The target is a ketosteroid isomerase-like protein from Sphingomonadales.

Target sequence: MRHAEDLAGINAALACYVDGVNQRDAALWASSWDEEAEWRLFDPEPVRGREAIVAAWTAAMADFPFVVMHATQGQVLVEGDEAQGRSYTSEVAETADGRHLRVWGCYVDRYRKRNGVWRFSSRTFSILKSEDHSS

Starting antibody Fv, numbered sequentially along each chain: VH: QVQLVQSGAEVKKPGSSVKVSCKASGGTFNNYQFNWVRQAPGQGLEWMGGIFYLFDIANYAQKFQGRVTITADKSTSTAYMELSSLRSEDTAVYYCARTLWYGAALIGGMDVWGQGTTVTVSS VL: QSVLTQPPSASGTPGQRVTISCSGSSSNTDLDGINWYQQLPGTAPKLLIYDNNKRASGVPDRFSGSKSGTSASLAISGLQSEDEADYYCAADDSKNYVWVFGGGIKLTVL

Modelled complex:
């Protein structure tokens, strides 16, 4: 079984997400999401659909003049054109009024392949730790 | 610079409802939870609930579940708290306060508070 | 029930150092970090300390916070008559997005 191509495509979706954040590139970030995806930051209320997800993300990013995200792919289970797994984030953010934040999180992810391209079909975030290093 | 300005004092009869407003100014508010905290005469602070402004997602203390409704109006930068089925023990000062969130984590404390709204419930 | 417990009162004299305590009790609440609030008579609470030991903007360095295990402390050095107030500890539960306040402690400056 040729597992490697699917894993590479799943990693590419995460890379688009992370580079979208770090480059503030909304089109690149949006390309990581399936059109009908769900983004769940606050259980039980997901943001539904790529358009709404991008709008929410754009509004949130406006509050943080500086953001850097690192992410690591965890274990992934691939079944045909669908997959599920975890990924882990480490984020640094600064607010306009000078707060310096560090946040570590875990995403439980589902992926879908359409036309040879893997994208997130859902992402559910949970916090692992946060720190405020404001002066 | 950042301010939370609340609506004026209210006198209410038992069984009625009260709706208190909290208008935010002097900054951006997308990444804030707006909290409602009350204080009965001579008593401590009691958290009632809050709303994640950007997403219109409200969370409530179990004690108030079913009686309190918290909403936000993004066009006016205003949060609202409505408490129904008022009783004499609901006589209190009601405060709004904000907390920053990032990545679904609440960060820091309630860094800005409104001036408080006195609600008196008497027959 | 609230899971943060504070003694009801404390006292000190001008110039002294006083320590105000806050402890966790049986609870479903995970303490992500302790905040401290000062409430002067007739006013809204004011954030003094967040994340256990970080001073909010404009708070003098004679206010300091610490945490050891389930117990947290606010220390006030060089006590002044205007420090007479109620002091509340608080914490959030990031999993449930709820806040918990301690019962408050009345500090009297003699």
């Amino acid at each position: 079984m040729r597992h490697a191509e699917d894993l590479a495509g799943i990693n590419a979706a995460l890379a688009c997400y992370v580079d979208g954040v770090n480059q503030r590139d909304a089109a690149l970030w949006a390309s990581s999401w399936d059109e009908e995806a769900e983004w769940r930051l606050f259980d039980p209320e997901p943001v539904r659909g790529r358009e709404a997800i991008v709008a929410a993300w754009t509004a949130a990013m406006a509050d943080f003049p500086f953001v850097v995200m690192h992410a690591t792919q965890g274990q992934v289970l691939v079944e045909g054109d669908e997959a599920q797994g975890r990924s882990y984030t480490s984020e640094v953010a600064e607010t306009a009024d000078g707060r310096h934040l560090r946040v570590w999180g875990c995403y439980v992810d589902r992926y879908r392949k359409r036309n040879g391209v893997w994208r997130f079909s859902s992402r559910t975030f949970s916090i692992l730790k946060s720190e405020d290093h404001s002066s | 610079q950042v301010q939370l300005v609340q609506s004026g004092a209210e006198v209410k009869k038992p069984g009625s409802s009260v709706k208190v407003s909290c208008k935010a100014s002097g900054g951006t508010f997308n990444n804030y939870q707006f909290n409602w905290v009350r204080q009965a005469p001579g008593q401590g602070l009691e958290w009632m609930g809050g709303i994640f402004y950007l997403f219109d997602i409200a969370n409530y203390a179990q004690k108030f579940q079913g009686r309190v409704t918290i909403t936000a109006d993004k066009s006016t930068s205003t949060a609202y708290m409505e408490l129904s089925s008022l009783r004499s023990e609901d006589t209190a000062v009601y405060y709004c306060a904000r907390t920053l969130w990032y990545g679904a984590a609440l960060i820091g404390g309630m860094d800005v508070w409104g001036q408080g709204t006195t609600v008196t419930v008497s027959s | 029930q609230s899971v943060l417990t504070q003694p009801p009162s404390a006292s000190g004299t001008p110039g002294q150092r006083v320590t105000i305590s806050c402890s966790g009790s049986s609870s479903n609440t995970d303490l992500d970090g302790i905040n401290w609030y000062q409430q002067l008579p007739g006013t809204a609470p004011k954030l003094l300390i967040y994340d256990n030991n970080k001073r909010a903007s404009g708070v003098p360095d004679r206010f300091s916070g610490s945490k050891s295990g389930t117990s947290a402390s606010l220390a006030i050095s060089g006590l002044q008559s205007e420090d007479e107030a109620d002091y509340y500890c608080a914490a959030d539960d990031s999993k449930n997005y709820v806040w918990v306040f301690g019962g408050g402690i009345k500090l009297t400056v003699l």

All structures and outcomes described here are computed, so statements about binding reflect the predicted quality of the interface and rest on no experiment.

The first variant carries the replacement VH L106P in CDR-H3 and is predicted to be tolerated. Neither leucine nor proline keeps a steady contact with the target, which may explain why stiffening the backbone here matters little. Elsewhere, VH Asn31 gains hydrogen bonds to the target's Ala60 backbone and Asp63, without overall benefit. The starting design remains the parent sequence.

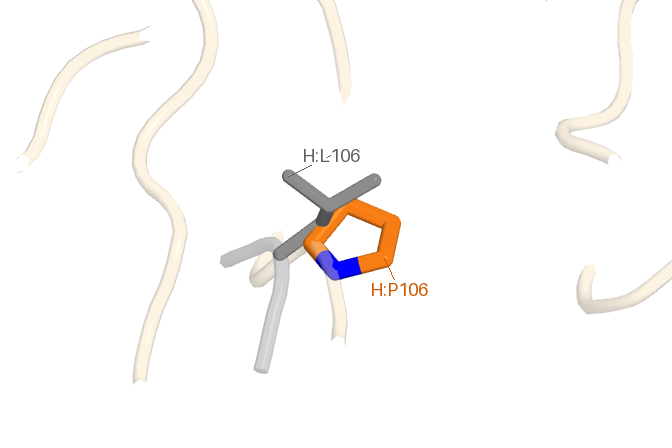
Close-up of VH L106P, with the old side chain in gray and the new in orange; target residues, otherwise blue, are too distant to be drawn. Dashes in these pictures mark polar contacts in a single prediction; the discussion ignores those that don't recur across predictions.

Combining VH N31S in CDR-H1 with VH L100F in CDR-H3 is predicted to be severely damaging. In the parent sequence, VH Asn31 lies against the target's Ala60, Asp63 and Phe64, and VH Leu100 against its Thr95, Arg99 and Leu101. The variant cannot be placed reliably on the target, so there are no new contacts to explain the loss or assign it to either replacement. The pair is discarded.

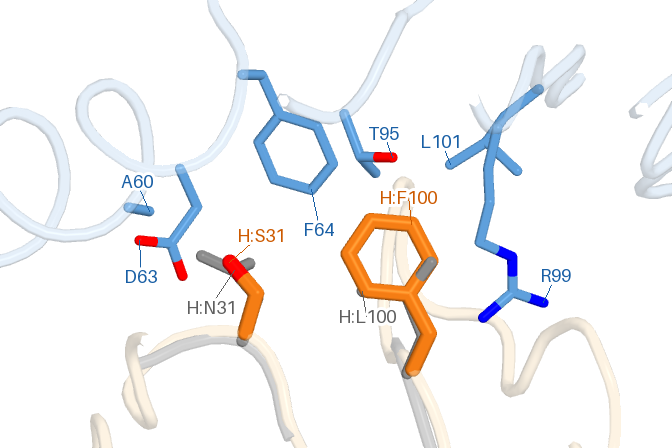
VH N31S and VH L100F laid onto the parent's pose, with target Ala60, Asp63, Phe64, Thr95, Arg99 and Leu101.

VH I57T in CDR-H2, together with VL K54R in CDR-L2, is predicted to be harmless. The smaller threonine gives up the isoleucine's packing against target Phe42 and Glu45. Where the lysine rested on target Asp132, the arginine only grazes that residue and its two neighbours. New polar contacts, including a salt bridge from VH Arg98 to target Asp97, may offset these losses. The parent sequence is unchanged.

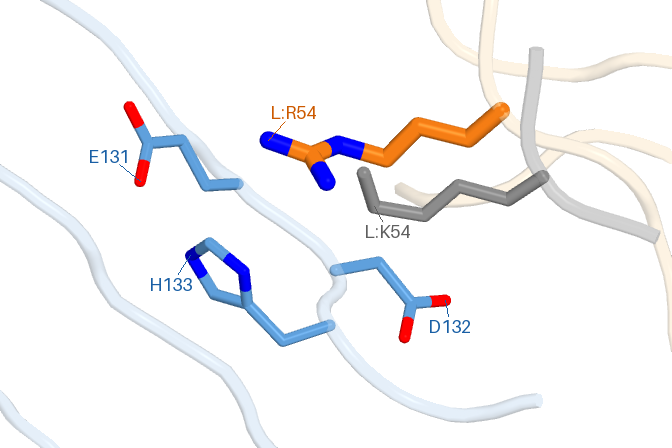
VL K54R beside target Glu131, Asp132 and His133.

A variant with VH I57L and, at the base of CDR-H3, VH R98L is predicted to bind better. VH Leu57 covers target Phe42 and Glu45 as the isoleucine did, and neither side chain at VH position 98 engages the target consistently. Elsewhere, a salt bridge appears between VH Asp111 and target Arg99. The gain could reflect this charge pair or a better fit of the differently branched VH Leu57, but the comparison does not separate them. Both replacements enter the parent sequence.

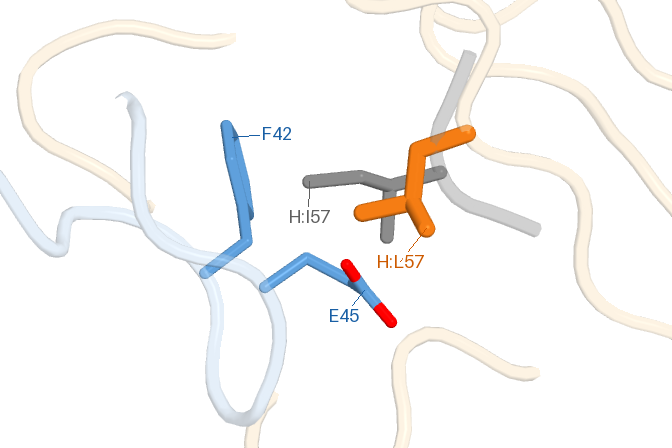
VH I57L with target Phe42 and Glu45.

On its own, VH N31S is predicted to be tolerated. Serine loses the asparagine's contacts with target Ala60, but still hydrogen-bonds to target Asp63 and lies against both that residue and Phe64. A smaller polar side chain thus seems sufficient, and the serine alone is unlikely to account for the earlier severe loss, although the background now differs. The parent sequence keeps asparagine.

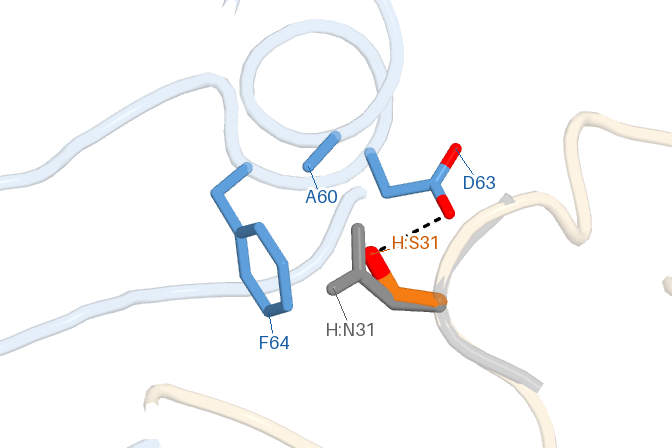
VH N31S with target Ala60, Asp63 and Phe64.

The CDR-H3 replacement VH A104N is predicted to be advantageous. Alanine offers only nonpolar contact with target Leu41 and Phe125. Asparagine packs against target Phe42 and Phe125 and also hydrogen-bonds to the backbone of the target's strand residues Phe125 and Ile127. An amide can both donate and accept hydrogen bonds, and its pairing with available main-chain groups probably explains the gain. The replacement is carried forward.

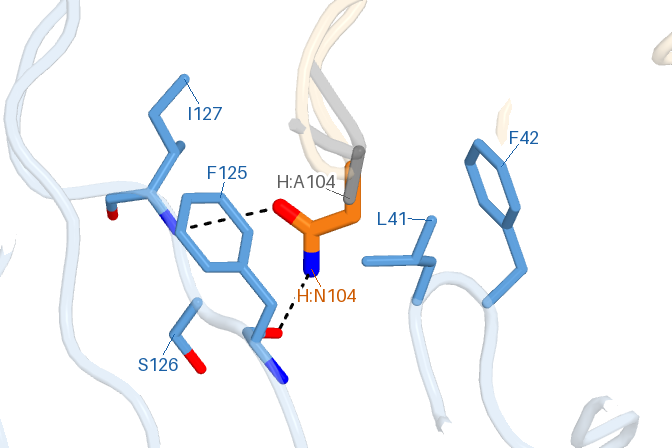
VH A104N among target Leu41, Phe42, Phe125, Ser126 and Ile127.

Introducing VH L100F and VH L106P together in CDR-H3 is predicted to be helpful. In the parent sequence, VH Leu100 touches target Thr95 and Arg99; the larger phenylalanine keeps both and reaches the target's hydrophobic Phe64 and Leu101. VH position 106 still has no lasting contact. Elsewhere, VH Asn31 gains hydrogen bonds and VH Tyr32 forms one with target Asp97, while VH Ile107 loses its packing against target Asp132. Broader burial of the ring is a plausible cause, but the same phenylalanine fared badly alongside VH N31S, so its value may depend on the proline or the intervening replacements. This variant becomes the parent sequence.

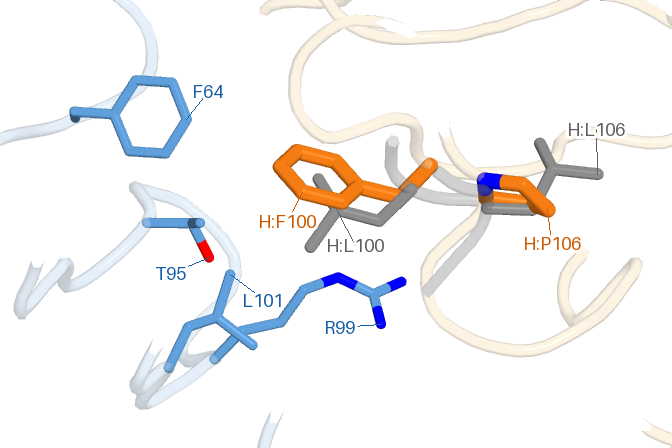
VH L100F and VH L106P with target Phe64, Thr95, Arg99 and Leu101.

The reversion VH L98R, paired with VL V98I in CDR-L3, is predicted to leave binding about the same. Unlike leucine, the arginine reaches the target, forming a salt bridge with its Asp97 while approaching its positively charged Arg99. Attraction and repulsion may roughly cancel. VL position 98 has no regular target partner with either side chain, and neither replacement is retained.

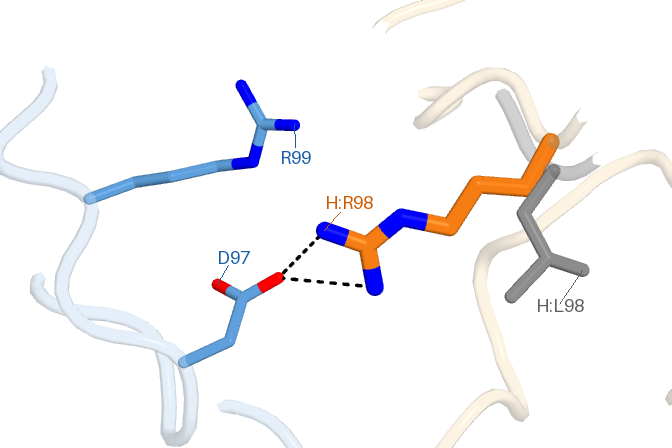
VH L98R near target Asp97 and Arg99.

With VH Q33R in CDR-H1 and VH I107Y in CDR-H3, the Fv is predicted to bind worse. VH position 33 makes no stable target contact before or after. The tyrosine turns the isoleucine's marginal contacts into packing against target Leu101 and Ser130, with a hydrogen bond to the latter, while VH Asn30 loses a hydrogen bond to target Asp63. These mixed changes do not clearly explain the decline, and they show that added contacts need not improve a design. The parent sequence stands.

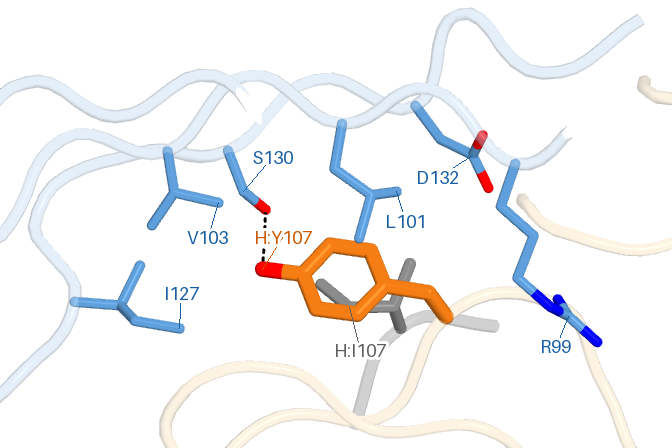
VH I107Y with target Arg99, Leu101, Val103, Ile127, Ser130 and Asp132.

The pairing of VH F52M in CDR-H2 with VL Y97K in CDR-L3 is predicted to be harmless. Both original rings lean on target Phe42, and so do the methionine and lysine that replace them. Nonpolar contact, which the long stem of lysine can also supply, appears to matter more here than aromatic character. With no advantage predicted, the variant is set aside.

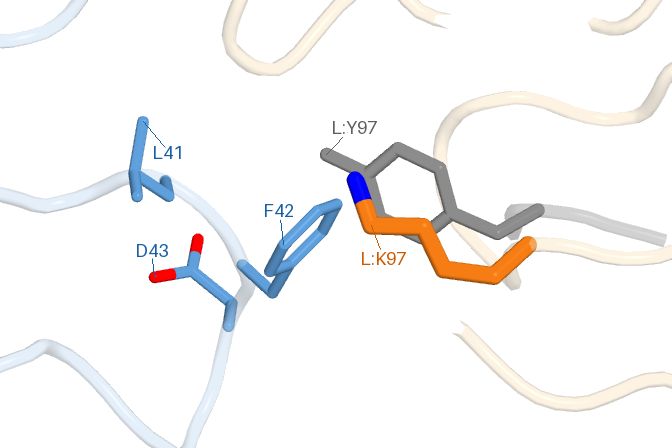
VL Y97K beside target Leu41, Phe42 and Asp43.

The single CDR-H1 replacement VH F29N is predicted to be harmful. Both side chains only brush target Asp63, but in the variant VH Asn30 loses a hydrogen bond to that residue and VH Leu54 loses contact with target Ala56. A phenylalanine at this position commonly packs into the antibody domain, so a small polar substitute may weaken the support beneath the binding loops. Phenylalanine is kept.

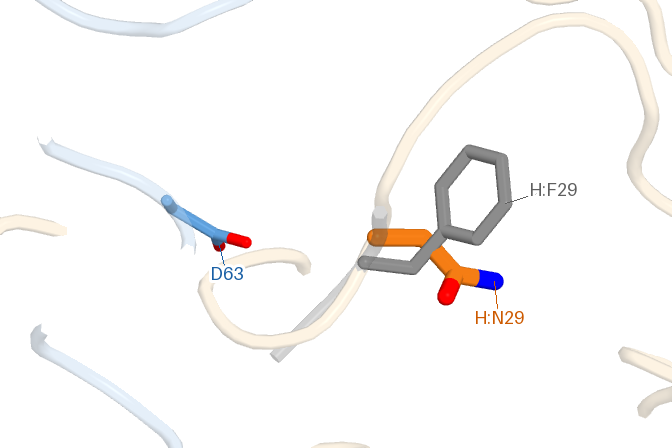
VH F29N with target Asp63.

A variant carrying VH L54M in CDR-H2 and VH N104V in CDR-H3 is predicted to bind far worse. Methionine preserves the leucine's contacts with Ala59 and Ala60 on the target helix but loses Ala56. Valine, whose side chain cannot hydrogen-bond, gives up the bonds that VH Asn104 makes in this parent to the backbone of target Leu41 and Phe125. It also loses target Phe42, retaining only packing against Leu41. The missing amide is a likely contributor, given its earlier benefit, though the methionine may share responsibility. Both replacements are rejected.

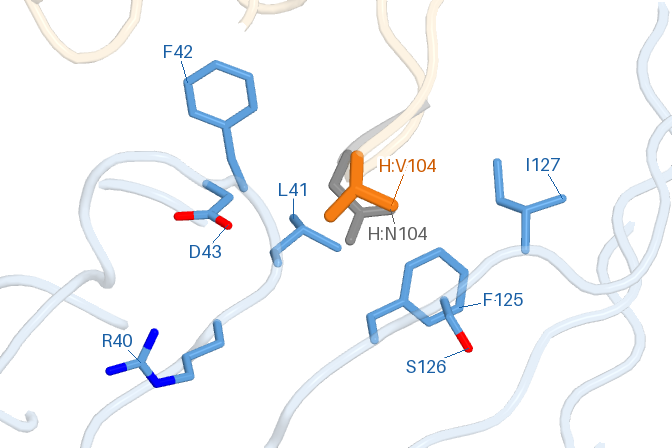
VH N104V amid target Arg40 to Asp43 and Phe125 to Ile127.

VH Y102N in CDR-H3, combined with VL Y97V, is predicted to be highly damaging. In the parent sequence, VH Tyr102 sets its ring among the target's Phe64, Leu101, Val103 and Ile127 and hydrogen-bonds to its Glu91, while VL Tyr97 meets target Phe42. The variant yields no trustworthy bound arrangement. Asparagine is probably too short and polar to fill the tyrosine's site, but a contribution from the valine cannot be excluded. Both tyrosines stay.

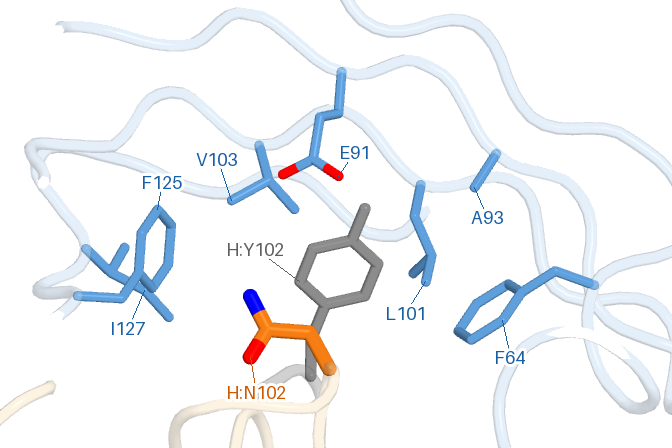
VH Y102N with target Phe64, Glu91, Ala93, Leu101, Val103, Phe125 and Ile127.

Making VH Y32R in CDR-H1 along with VH F52Y in CDR-H2 is predicted to be harmful. The arginine exchanges a hydrogen bond to target Asp97 for a salt bridge, but brings positive charge close to target Arg99. VH Tyr52 packs against target Phe42 as the phenylalanine did. The cost could arise from charge repulsion or from accommodating the added hydroxyl, and neither replacement is adopted.

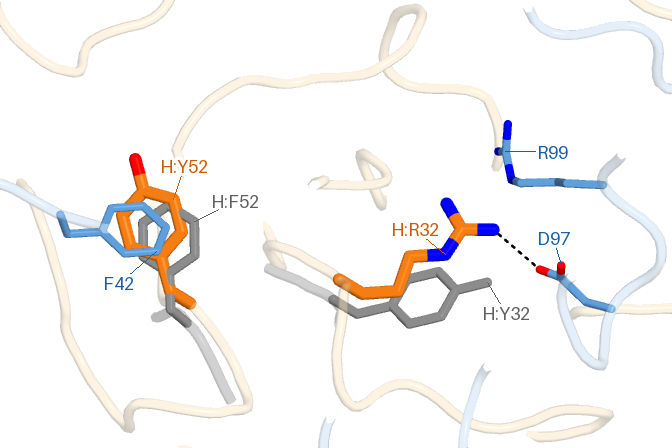
VH Y32R and VH F52Y with target Phe42, Asp97 and Arg99.

The replacements VH F29L in CDR-H1 and VH G103A in CDR-H3 are together predicted to be tolerated. Leucine, like phenylalanine, scarcely reaches target Asp63, while alanine firms up the glycine's glancing contact with target Phe125. The result fits a need for a hydrophobic residue at VH position 29, unless the alanine masks a loss. VH Asn30 again loses a hydrogen bond to target Asp63, so that loss alone does not signal a worse design. The parent sequence is retained.

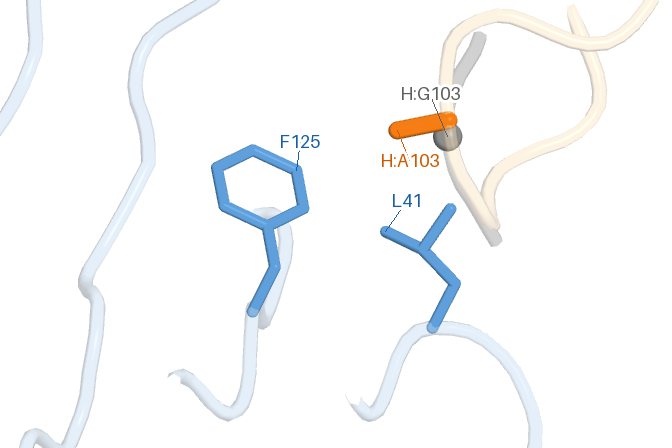
VH G103A beside target Leu41 and Phe125.

Tested alone, VH L98R is predicted to be harmless. Where leucine has no persistent target contact, arginine again pairs with target Asp97 while lying near target Arg99, consistent with opposing electrostatic effects. This hints that VH I57L contributed to the earlier joint gain, although the surrounding loop has since changed. Leucine remains in place.

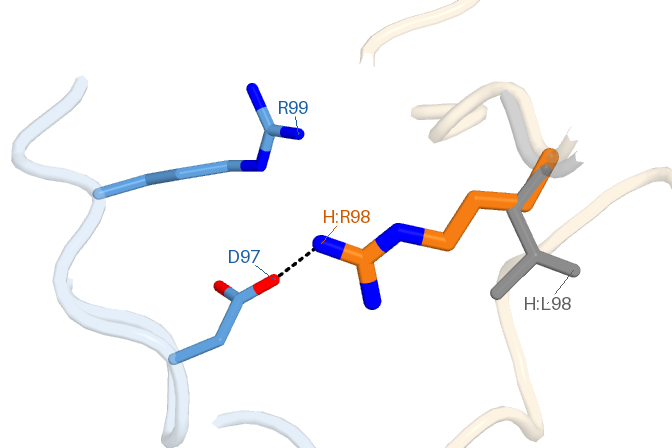
The single replacement VH L98R with target Asp97 and Arg99.

The best design overall therefore carries VH I57L, R98L, L100F, A104N and L106P, with VL unchanged. It is predicted to bind far better than the starting Fv, and its modelled interface is of moderate confidence.

Final sequence: VH: QVQLVQSGAEVKKPGSSVKVSCKASGGTFNNYQFNWVRQAPGQGLEWMGGIFYLFDLANYAQKFQGRVTITADKSTSTAYMELSSLRSEDTAVYYCALTFWYGNAPIGGMDVWGQGTTVTVSS VL: QSVLTQPPSASGTPGQRVTISCSGSSSNTDLDGINWYQQLPGTAPKLLIYDNNKRASGVPDRFSGSKSGTSASLAISGLQSEDEADYYCAADDSKNYVWVFGGGIKLTVL

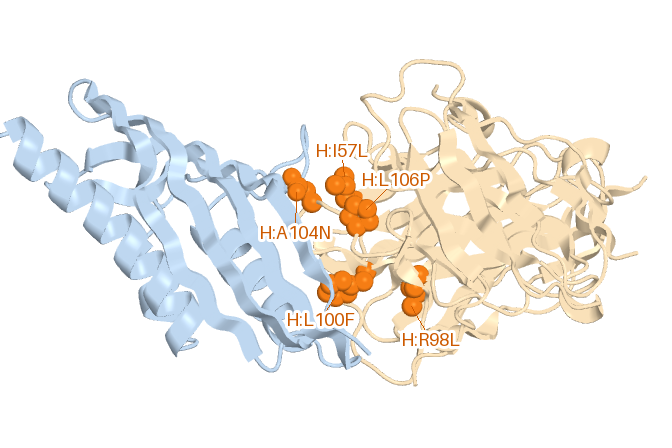
The whole final complex, with the target in pale blue, the binder in pale orange and the side chains that differ from the start as orange spheres.

Against this target, the predictions favor an interface carried mainly by VH, with CDR-H3 combining hydrophobic packing and well-placed hydrogen bonds. They favor tyrosine at VH 102, lying among nonpolar side chains and reaching target Glu91, and asparagine at VH 104, bonding to the target backbone around Phe125. Phenylalanine at VH 100, in the company of VH Pro106, extends the packing to target Phe64 and Leu101. Target Phe42 is surrounded by VH Phe52, Phe55, Leu57 and Trp101 and by VL Tyr97, with some latitude at VH 52, VH 57 and VL 97. VH Leu54 covers the alanines of the target helix, small polar residues at VH 28, 30 and 31 engage target Asp63, and VH Asp111 pairs with target Arg99.

The predictions argue against a small polar residue at VH 29 and, on the evidence of paired replacements, against losing the ring at VH 102 or the amide at VH 104. They also disfavor arginine at VH 33 combined with tyrosine at VH 107. Arginine near target Asp97 brings no predicted gain, probably because target Arg99 lies too close for the salt bridge to pay.